Interviewer: The target is a CheW-like domain-containing protein from Gammaproteobacteria: MIEQNFIQKTALDVSLITLVDRTLALPSSAIVEVIHVIVPQVVGKMPRWFLGFLPWQGLRIPFVSFEGICGAGFKINNTSNILILKTITPTLQCKFIALLIQDVPMVCPITEDMVIDVVGDLSKYELENIKINEFVAKIPDIPSVEKLLVQTGVLV

The starting antibody Fv is: VH: QVHLQQSGAELLRPGTSVKMSCKASGYTFTNYYIGWTKQRPGHGLEWIGDIDPKFGFVNYNEKFKGKATLTADKSSSTAYMQFSSLTSEDSAIYYCAREPMDIETRGVMDYWGQGTSVTVSS VL: DIILTQDELSNPVTSGESVSISCRSSKSLDDIPFKNQLNWFLQRPGQSPQLLIYLISNRFSGVSDRFSGSGSGTDFTLEISRVKAEDVGVYYCQQDLGGLVTFGGGTKLEIK

Computed backbone of the complex, before any changes:
């Protein structure tokens, strides 16, 4: 039996996501689609950051503002986009969440040595402040956002 | 009758904090946001933020993030705003107002409190 | 942010006349995919603000039909017919971007 070992520098595609007051960093593989903003199905008596249910590919998926969940102001205009994400928590019946974003994501191929931890404030829905090239970004705590959406009754 | 009753006037020293209240009556407290607005003489009206009393989520004007803290107590139908690290720039009248949660009328401040006057001594 | 600009009235108004108060937005409100509000408030001397007009043209409960609102895009107007002494105060326009609320600088109405 002959074994060959390859030492490779593994590149990961990271998407940088522009919000009103911050940038998020997500694995590009978590992103299903980016579409132009559309009017969701609105339901009353919800927090401001819950924008409604988005009709997408025969599904009704929750549409939210991430910076709104973190307590910041957000804005919606005709240049806003919607980011469709895969959910992470395995027990969820709904497999997708929609985020309000302010620009088309920028894809950065990176290696682990290119990610620099930086000091900064974090909301309880954020895991880490990082720097990639010239960009400072936050790693969102997607499982914590999913838990919040279950608790408010908009994600099953 | 929708009514918002605000706490009384405050005279405070720089560097301290203040917590003011807004007690709601005449409607279901958890079905509406409570928004807060600052008015300084000569500066008009400036929105601070609002709170969802049912879930406790807050939406802040960036200018006041870290300065203002909004809370609500469902059991007493009372919303609160706390300001920290007071300066003379914080001397103002502060209003609470009720806001519908429906997207079609969201942000419409239909009923206002009487205002709380805050004076920060120099 | 959206900036709302209100002009000053050049002169005090004669009782019984009509007056128009303008509000100009730095960004078109027609280009916002959710219904964002353009609302009007009156603050009488020594009182808190009160809602007059919501969603550009709807009168709030109990507001006199002497008040009407109109406009689109970047330009909005509050019309006050047969001005009375009780109309004295500062008029503010206001909008909401879904999570960012701004007010105009206010327009003072005085009666001579």
């Amino acid at each position: 039996m002959i074994e060959q070992n390859f030492i490779q520098k593994t590149a990961l595609d990271v998407s940088l996501i522009t919000l009103v007051d911050r940038t998020l960093a997500l694995p590009s593989s978590a992103i299903v689609e980016v579409i132009h903003v559309i009017v969701p199905q609105v339901v009353g008596k919800m927090p401001r950051w819950f924008l409604g249910f988005l009709p997408w590919q025969g599904l009704r998926i929750p549409f939210v503002s991430f910076e709104g969940i973190c307590g910041a102001g957000f804005k919606i205009n005709n240049t806003s986009n919607i980011l469709i994400l895969k959910t992470i928590t395995p027990t969820l019946q709904c497999k997708f969440i929609a985020l309000l974003i302010q620009d088309v994501p920028m894809v950065c191929p990176i290696t682990e040595d290119m990610v620099i931890d930086v000091v900064g404030d974090l909301s309880k829905y954020e895991l880490e402040n990082i720097k990639i090239n010239e960009f400072v970004a936050k790693i969102p705590d997607i499982p914590s956002v999913e838990k919040l959406l279950v608790q408010t009754g908009v994600l099953v | 009758q929708v009514h918002l009753q605000q706490s009384g006037a405050e005279l405070l020293r720089p560097g301290t904090s203040v917590k003011m209240s807004c007690k709601a009556s005449g409607y279901t407290f958890t079905n509406y946001y409570i928004g807060w607005t600052k008015q300084r003489p000569g500066h008009g009206l400036e929105w601070i933020g609002d709170i969802d009393p049912k879930f406790g989520f807050v939406n802040y004007n960036e200018k006041f993030k870290g300065k203002a803290t909004l809370t609500a107590d469902k059991s007493s139908s009372t919303a609160y705003m706390q300001f920290s690290s007071l300066t003379s720039e914080d001397s103002a009248i502060y209003y609470c107002a009720r806001e519908p949660m429906d997207i079609e009328t969201r942000g419409v401040m239909d009923y206002w409190g009487q205002g709380t006057s805050v004076t920060v001594s120099s | 942010d959206i900036i709302l600009t209100q002009d000053e009235l050049s002169n005090p108004v004669t009782s019984g006349e009509s007056v128009s108060i303008s509000c100009r937005s730095s960004k078109s409100l027609d280009d916002i995919p959710f219904k964002n509000q353009l609302n009007w408030f009156l603050q009488r001397p020594g009182q808190s603000p009160q809602l007059l007009i919501y969603l550009i043209s709807n009168r709030f409960s109990g507001v006199s039909d002497r008040f009407s609102g109109s406009g689109s895009g970047t330009d909005f107007t509050l019309e006050i017919s047969r001005v009375k002494a009780e109309d004295v105060g500062v008029y503010y326009c206001q909008q909401d971007l879904g999570g960012l609320v701004t007010f105009g600088g206010g327009t003072k109405l005085e009666i001579k």

Designer: Every structure and effect on binding here comes from computation, with nothing measured experimentally.

Interviewer: Numbering each chain sequentially, the first mutant has heavy D to W at position 50, heavy I to L at position 103 and light K to G at position 27. What happens?

Designer: Heavy D50 forms a salt bridge with target R48, heavy I103 touches target V42, and light K27 sits near target K75. Predicted affinity is far lower, and no reliable binding pose emerges. Exchanging an arginine's acidic partner for a bulky ring is a plausible cause, though the replacements aren't separated.

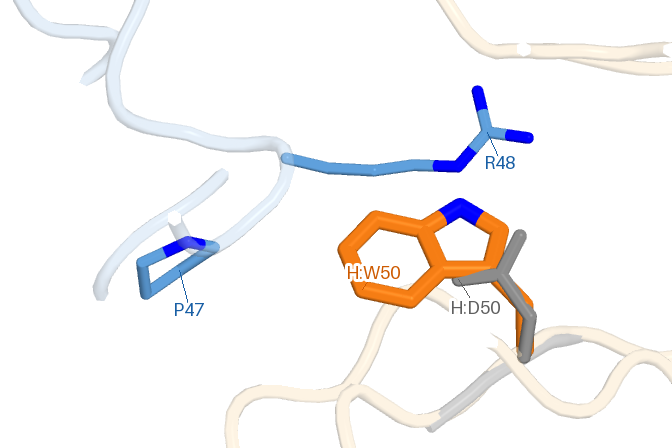
Heavy D to W at position 50 on the parent's pose, with the old side chain gray, the new one orange, and target P47 and R48 blue. Here and below, any dashes link polar atoms that lie close in one sampled model; some don't hold up in repeat predictions, and the text doesn't count them.

Interviewer: What about heavy N to S at position 59, light F to R at position 34 and light L to I at position 97?

Designer: Heavy N59 rests against target R48, light F34 against target P40 and I76, and light L97 against target K75. The modelled interface deteriorates sharply. The serine only grazes target R48, and the isoleucine moves to target I76. Light R34 lands near target R48, perhaps trading nonpolar packing for repulsion.

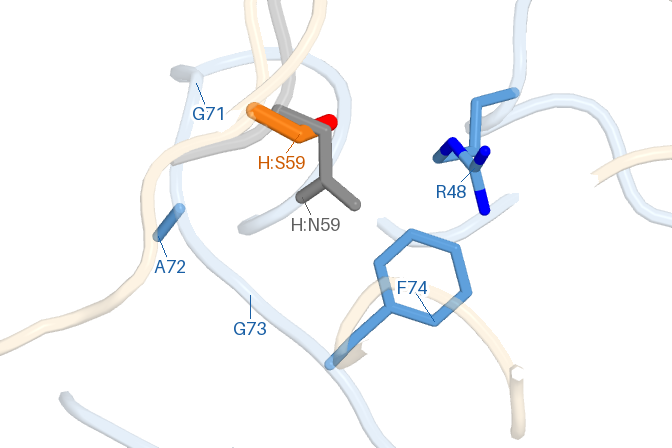
Heavy N to S at position 59, with target R48 and G71.

Interviewer: And heavy F to W at position 55, with light I to Y at position 32?

Designer: Heavy F55 contacts target P47 and T152, while light I32 just brushes target I76. Predicted affinity is about the same, so the parent stays. The tryptophan lies along target K45 through P47, and the tyrosine meets target V39. Those gains may be offset by lost contacts, including heavy D52's with target P47.

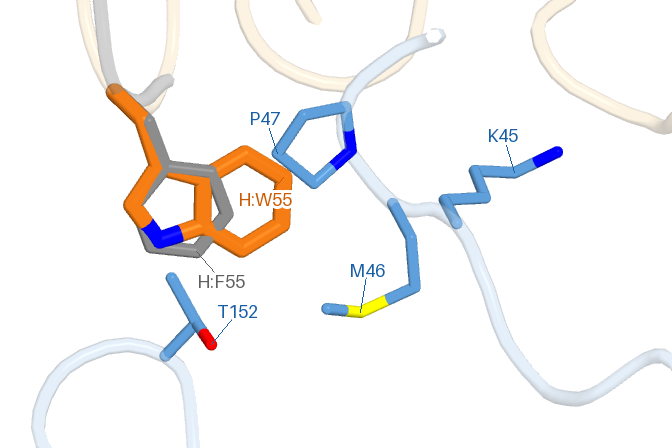
Heavy F to W at position 55, with target K45, M46, P47 and T152.

Interviewer: How does heavy D to N at position 52 fare alongside light D to G at position 96?

Designer: Heavy D52 touches target P47, and light D96 pairs with the charge of target R48. This mutant is expected to be a much weaker binder, and its placement is uncertain. Both replacements remove negative charge around that arginine, which probably matters.

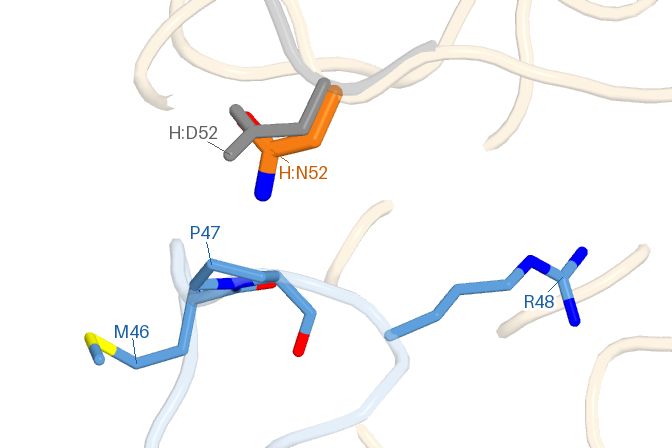
Heavy D to N at position 52 on the parent's pose, with target M46, P47 and R48.

Interviewer: Next comes heavy F to V at position 57, with light P to L at position 33.

Designer: Heavy F57, in CDR-H2, covers target P47, W49 and L148. Light P33, in CDR-L1, meets target V37, I76 and N77. The predicted effect is strongly negative, with no trustworthy pose to inspect. Valine may be too small to span the hydrophobic patch under the phenylalanine.

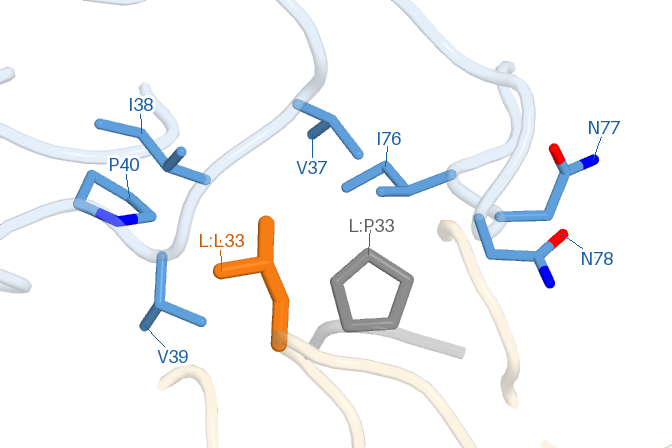
Light P to L at position 33 on the parent's pose, with target V37, I76 and N77.

Interviewer: What if light P to L at position 33 comes with heavy I to Y at position 103?

Designer: The proline has those same contacts, and heavy I103, in CDR-H3, leans on target V42. The predicted effect is roughly neutral, and the parent is kept. The tyrosine still touches target V42, while the leucine meets target V37, V39 and I76. Leucine thus seems tolerable, which points suspicion at heavy V57 in the previous mutant.

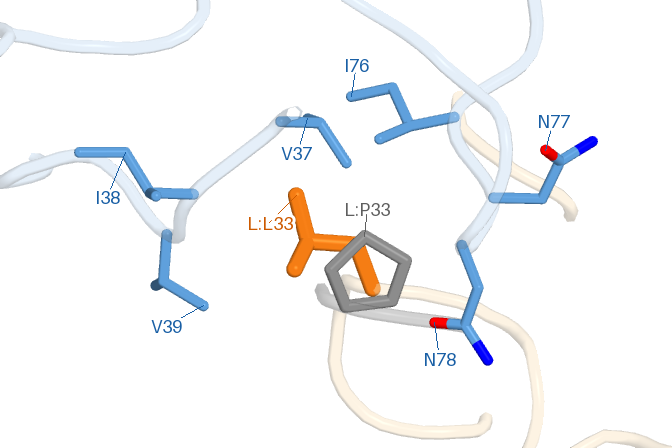
Light P to L at position 33, with target V37, V39 and I76.

Interviewer: Now take three light replacements: D to N at position 31, P to L at position 33 and L to D at position 97.

Designer: Light D31 shares a backbone hydrogen bond with target N78, light P33 lies on the patch around target I76, and light L97 touches target K75. The modelled interface improves, and this becomes the parent. Light N31 hydrogen-bonds to the backbone of target I76, light L33 covers target V39, P40 and I76, and light D97 makes only glancing contact. Nearby, light I32 gains packing against target V37 and I38. A better-seated CDR-L1 could explain it, but no single replacement can take the credit.

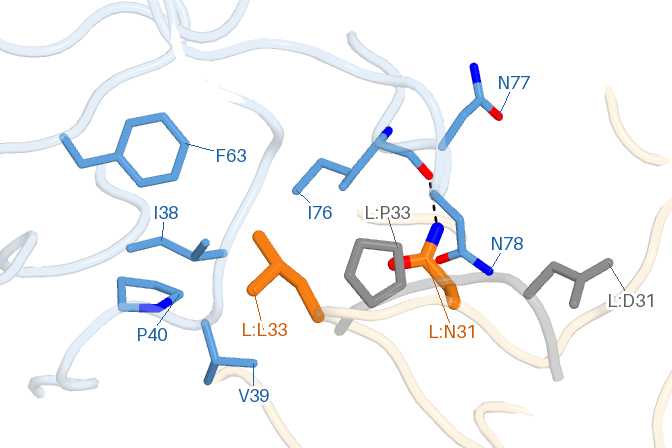
Light P to L at position 33 and D to N at position 31, with target V39, P40, I76 and N78.

Interviewer: From there, what of light I to P at position 32 and light D to E at position 97?

Designer: Light I32 lies along target V37 through V39, and its backbone hydrogen-bonds to target N78. Light D97 skims target F74 through I76. Predicted affinity is lower. The glutamate reaches target K75 and the proline touches target V37, I76 and N77, but light D30 and G98 lose their backbone bonds to target N78 and R48, respectively. Proline, rigid and lacking an amide hydrogen, may disturb the loop.

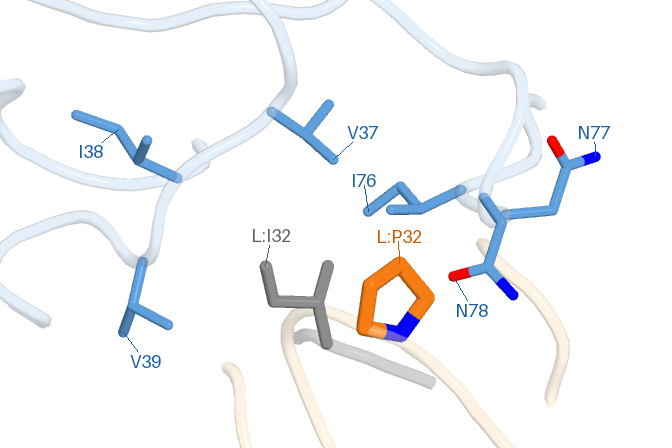
Light I to P at position 32, with target V37, I76, N77 and N78.

Interviewer: Suppose the heavy chain takes F to W at position 57 and M to W at position 101.

Designer: Heavy F57 occupies the patch of target P47, W49 and L148, and heavy M101 lies against target K45. The mutant is expected to be a far weaker binder. It has no dependable pose, so I can only suggest that one or both tryptophans are too bulky.

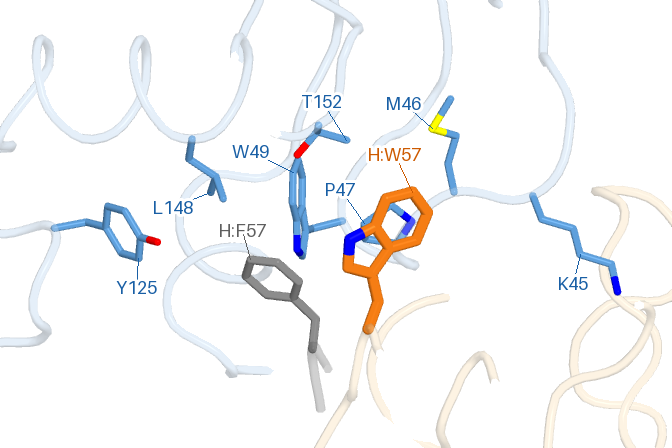
Heavy F to W at position 57, with target P47, W49 and L148.

Interviewer: What follows from heavy Y to W at position 33 and light G to Y at position 98?

Designer: Heavy Y33 hydrogen-bonds to the backbone of target M46 and R48, and light G98's backbone bonds to that same arginine. The modelled interface deteriorates greatly. The tryptophan meets target K45 and P47, and the tyrosine meets target L51, F74 and I76. However, the antibody shifts, and heavy D50 and D52 lose their packing against target R48 and P47. Added bulk probably pushes it out of register.

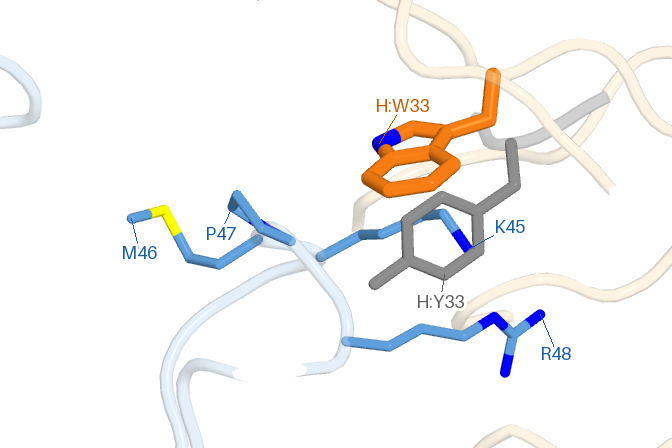
Heavy Y to W at position 33, with target K45 through R48.

Interviewer: And heavy D to L at position 52, together with heavy F to W at position 57?

Designer: Both original residues touch target P47, and the phenylalanine also reaches target W49 and L148. Predicted affinity is much lower, without a convincing pose. Both mutants containing heavy W57 fare badly, hinting at a tight fit there, though each carries another replacement.

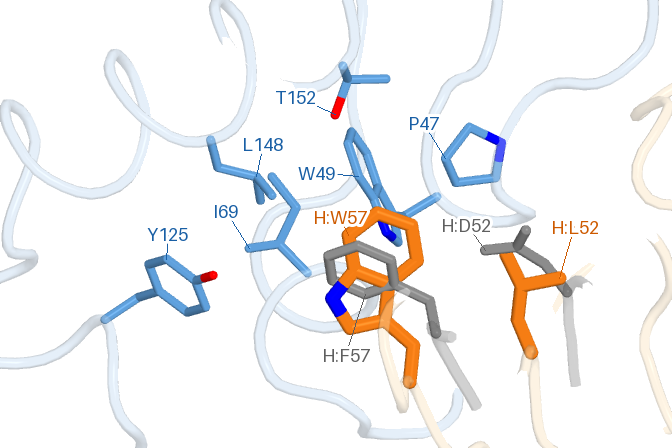
Heavy F to W at position 57 and D to L at position 52, with target P47, W49 and L148.

Interviewer: How about light I to L at position 32 and light G to S at position 99?

Designer: Light I32 contacts target V37 through V39 and N78, while light G99, in CDR-L3, shares a backbone hydrogen bond with target F74. The predicted effect is positive, and both replacements carry forward. The serine nestles against target G73 and F74 and bonds to the latter's backbone. The leucine merely brushes target N78, and neighboring light D30 and N31 lose contacts. The small polar serine may outweigh those losses, but the contacts don't settle it.

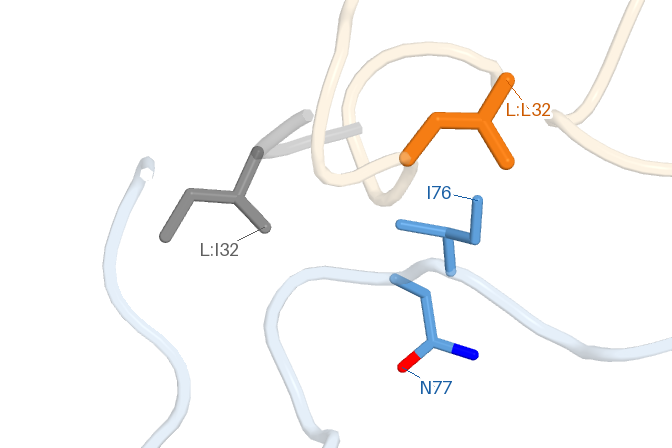
Light I to L at position 32, with the earlier binder overlaid on the new pose beside target I76 and N77.

Interviewer: What do light F to P at position 34 and light D to N at position 96 do?

Designer: Light F34 touches target I76, and light D96 makes a salt bridge with target R48. This is expected to be a weaker binder. The proline holds no consistent contact, and the asparagine hardly reaches target R48. Losing the ring, the charge or both could be responsible.

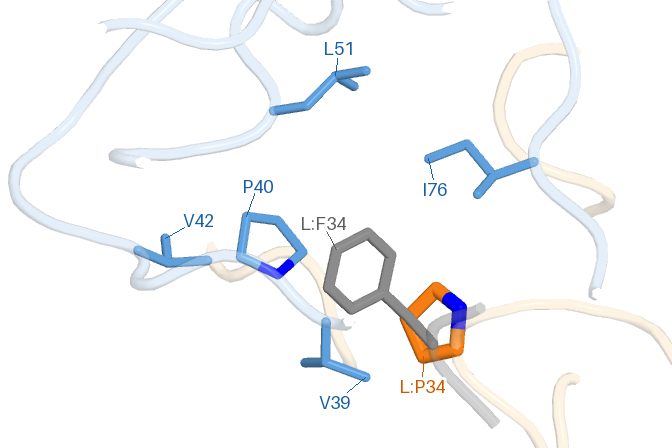
Light F to P at position 34, with target V39, P40 and I76.

Interviewer: Consider heavy Y to F at position 33, with light G to Y at position 98.

Designer: Heavy Y33 rests on target P47 and R48 while bonding to that loop's backbone, and light G98 bonds to target R48. The predicted effect is heavily negative. Light Y98 keeps its backbone bond and touches target I76. Heavy F33 still contacts target R48 but, lacking the hydroxyl, loses the hydrogen bonds. That loss or bulk at light position 98 may be to blame, as both also occur in the mutant with heavy W33.

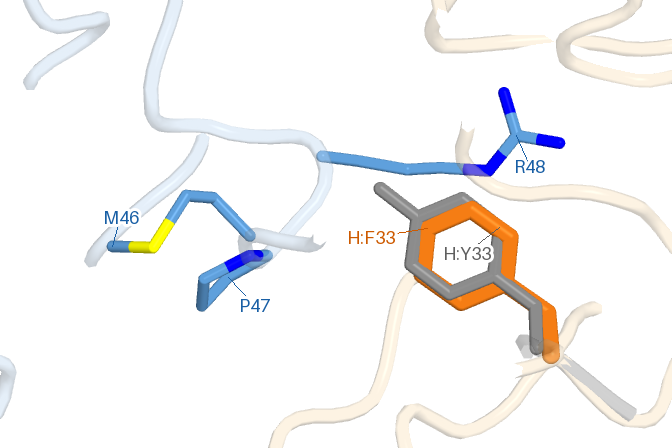
Heavy Y to F at position 33, with target M46, P47 and R48.

Interviewer: What about heavy N to F at position 31 and light D to E at position 96?

Designer: Heavy N31 lies against target K45, and light D96 pairs with target R48. Predicted affinity is lower. Yet both interactions persist, and light D1 and D97 gain salt bridges with target K75, so the contacts leave this result unexplained.

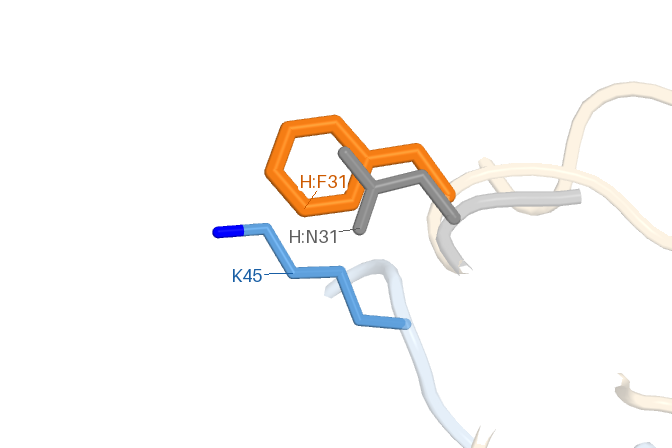
Heavy N to F at position 31, with target K45.

Interviewer: And heavy F to L at position 57, with light L to K at position 33?

Designer: Heavy F57 sits on target P47, W49 and L148, and light L33 on target P40 and I76. The modelled interface deteriorates severely, leaving no credible pose. Leucine may not reproduce the ring's fit, and lysine would bring a charge onto a nonpolar surface.

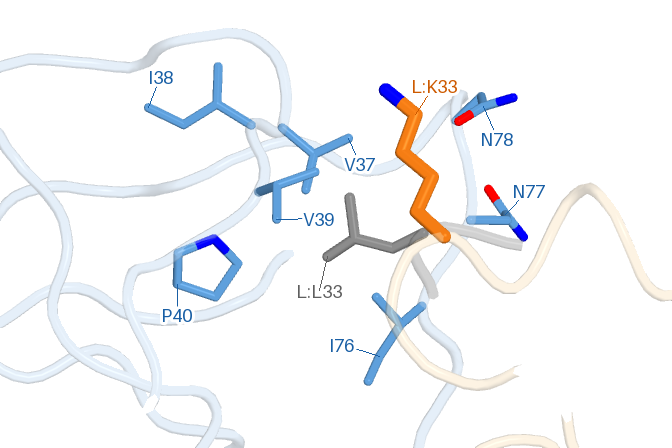
Light L to K at position 33, with target V39, P40 and I76.

Interviewer: What happens with N to D at position 31 in both the heavy and light chains?

Designer: Heavy N31 contacts target K45, while light N31 now only grazes target N77 and N78. Predicted affinity is higher, and both replacements are kept. Heavy D31 adds a salt bridge with target K45. Light D31, the starting residue restored, regains its backbone bond with target N78, and light D30 bonds there too. Charge pairing and a better-anchored CDR-L1 may both contribute.

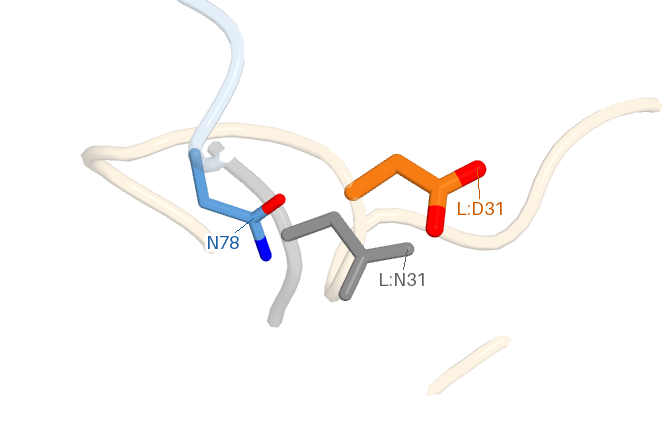
Light N to D at position 31, with target N78.

Interviewer: Which design is best overall?

Designer: That last mutant, which is expected to be a far stronger binder than the start. It carries heavy D31 and light L32, L33, D97 and S99: VH: QVHLQQSGAELLRPGTSVKMSCKASGYTFTDYYIGWTKQRPGHGLEWIGDIDPKFGFVNYNEKFKGKATLTADKSSSTAYMQFSSLTSEDSAIYYCAREPMDIETRGVMDYWGQGTSVTVSS VL: DIILTQDELSNPVTSGESVSISCRSSKSLDDLLFKNQLNWFLQRPGQSPQLLIYLISNRFSGVSDRFSGSGSGTDFTLEISRVKAEDVGVYYCQQDDGSLVTFGGGTKLEIK

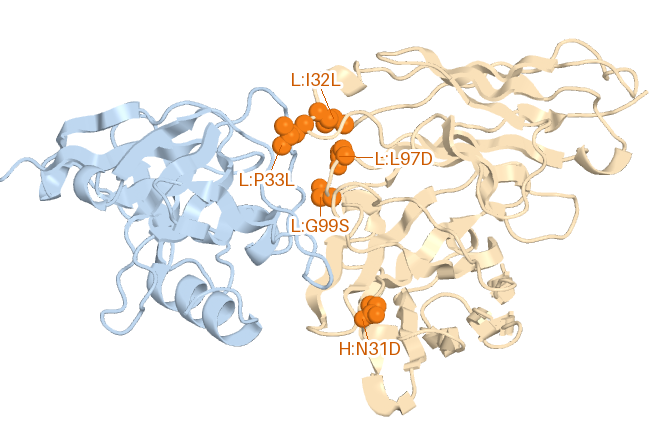
The final complex, with the target pale blue, the binder pale orange and side chains that differ from the start as orange spheres.

Interviewer: So what does this target want from a binder?

Designer: The predictions favor surrounding target R48 with acids, at heavy D50, heavy E99 and light D96, while the hydroxyl of heavy Y33 holds the adjoining target backbone. They favor keeping heavy D52 beside target P47, and phenylalanine at heavy position 57 over target P47, W49 and L148. Nonpolar light L33 and F34 suit the surface around target V39 and I76, and small light G98 and S99 hydrogen-bond to target R48 and F74. In the best model, heavy D31 and light D97 pair with target K45 and K75. Heavy positions 55 and 103 appear to tolerate larger aromatics.

Because the replacements come in groups, these assignments are inferences. Still, the predictions argue against removing acids around target R48, resizing heavy F57, replacing heavy Y33, adding bulk at light position 98, or putting positive charge at light positions 33 and 34 or proline at light positions 32 and 34.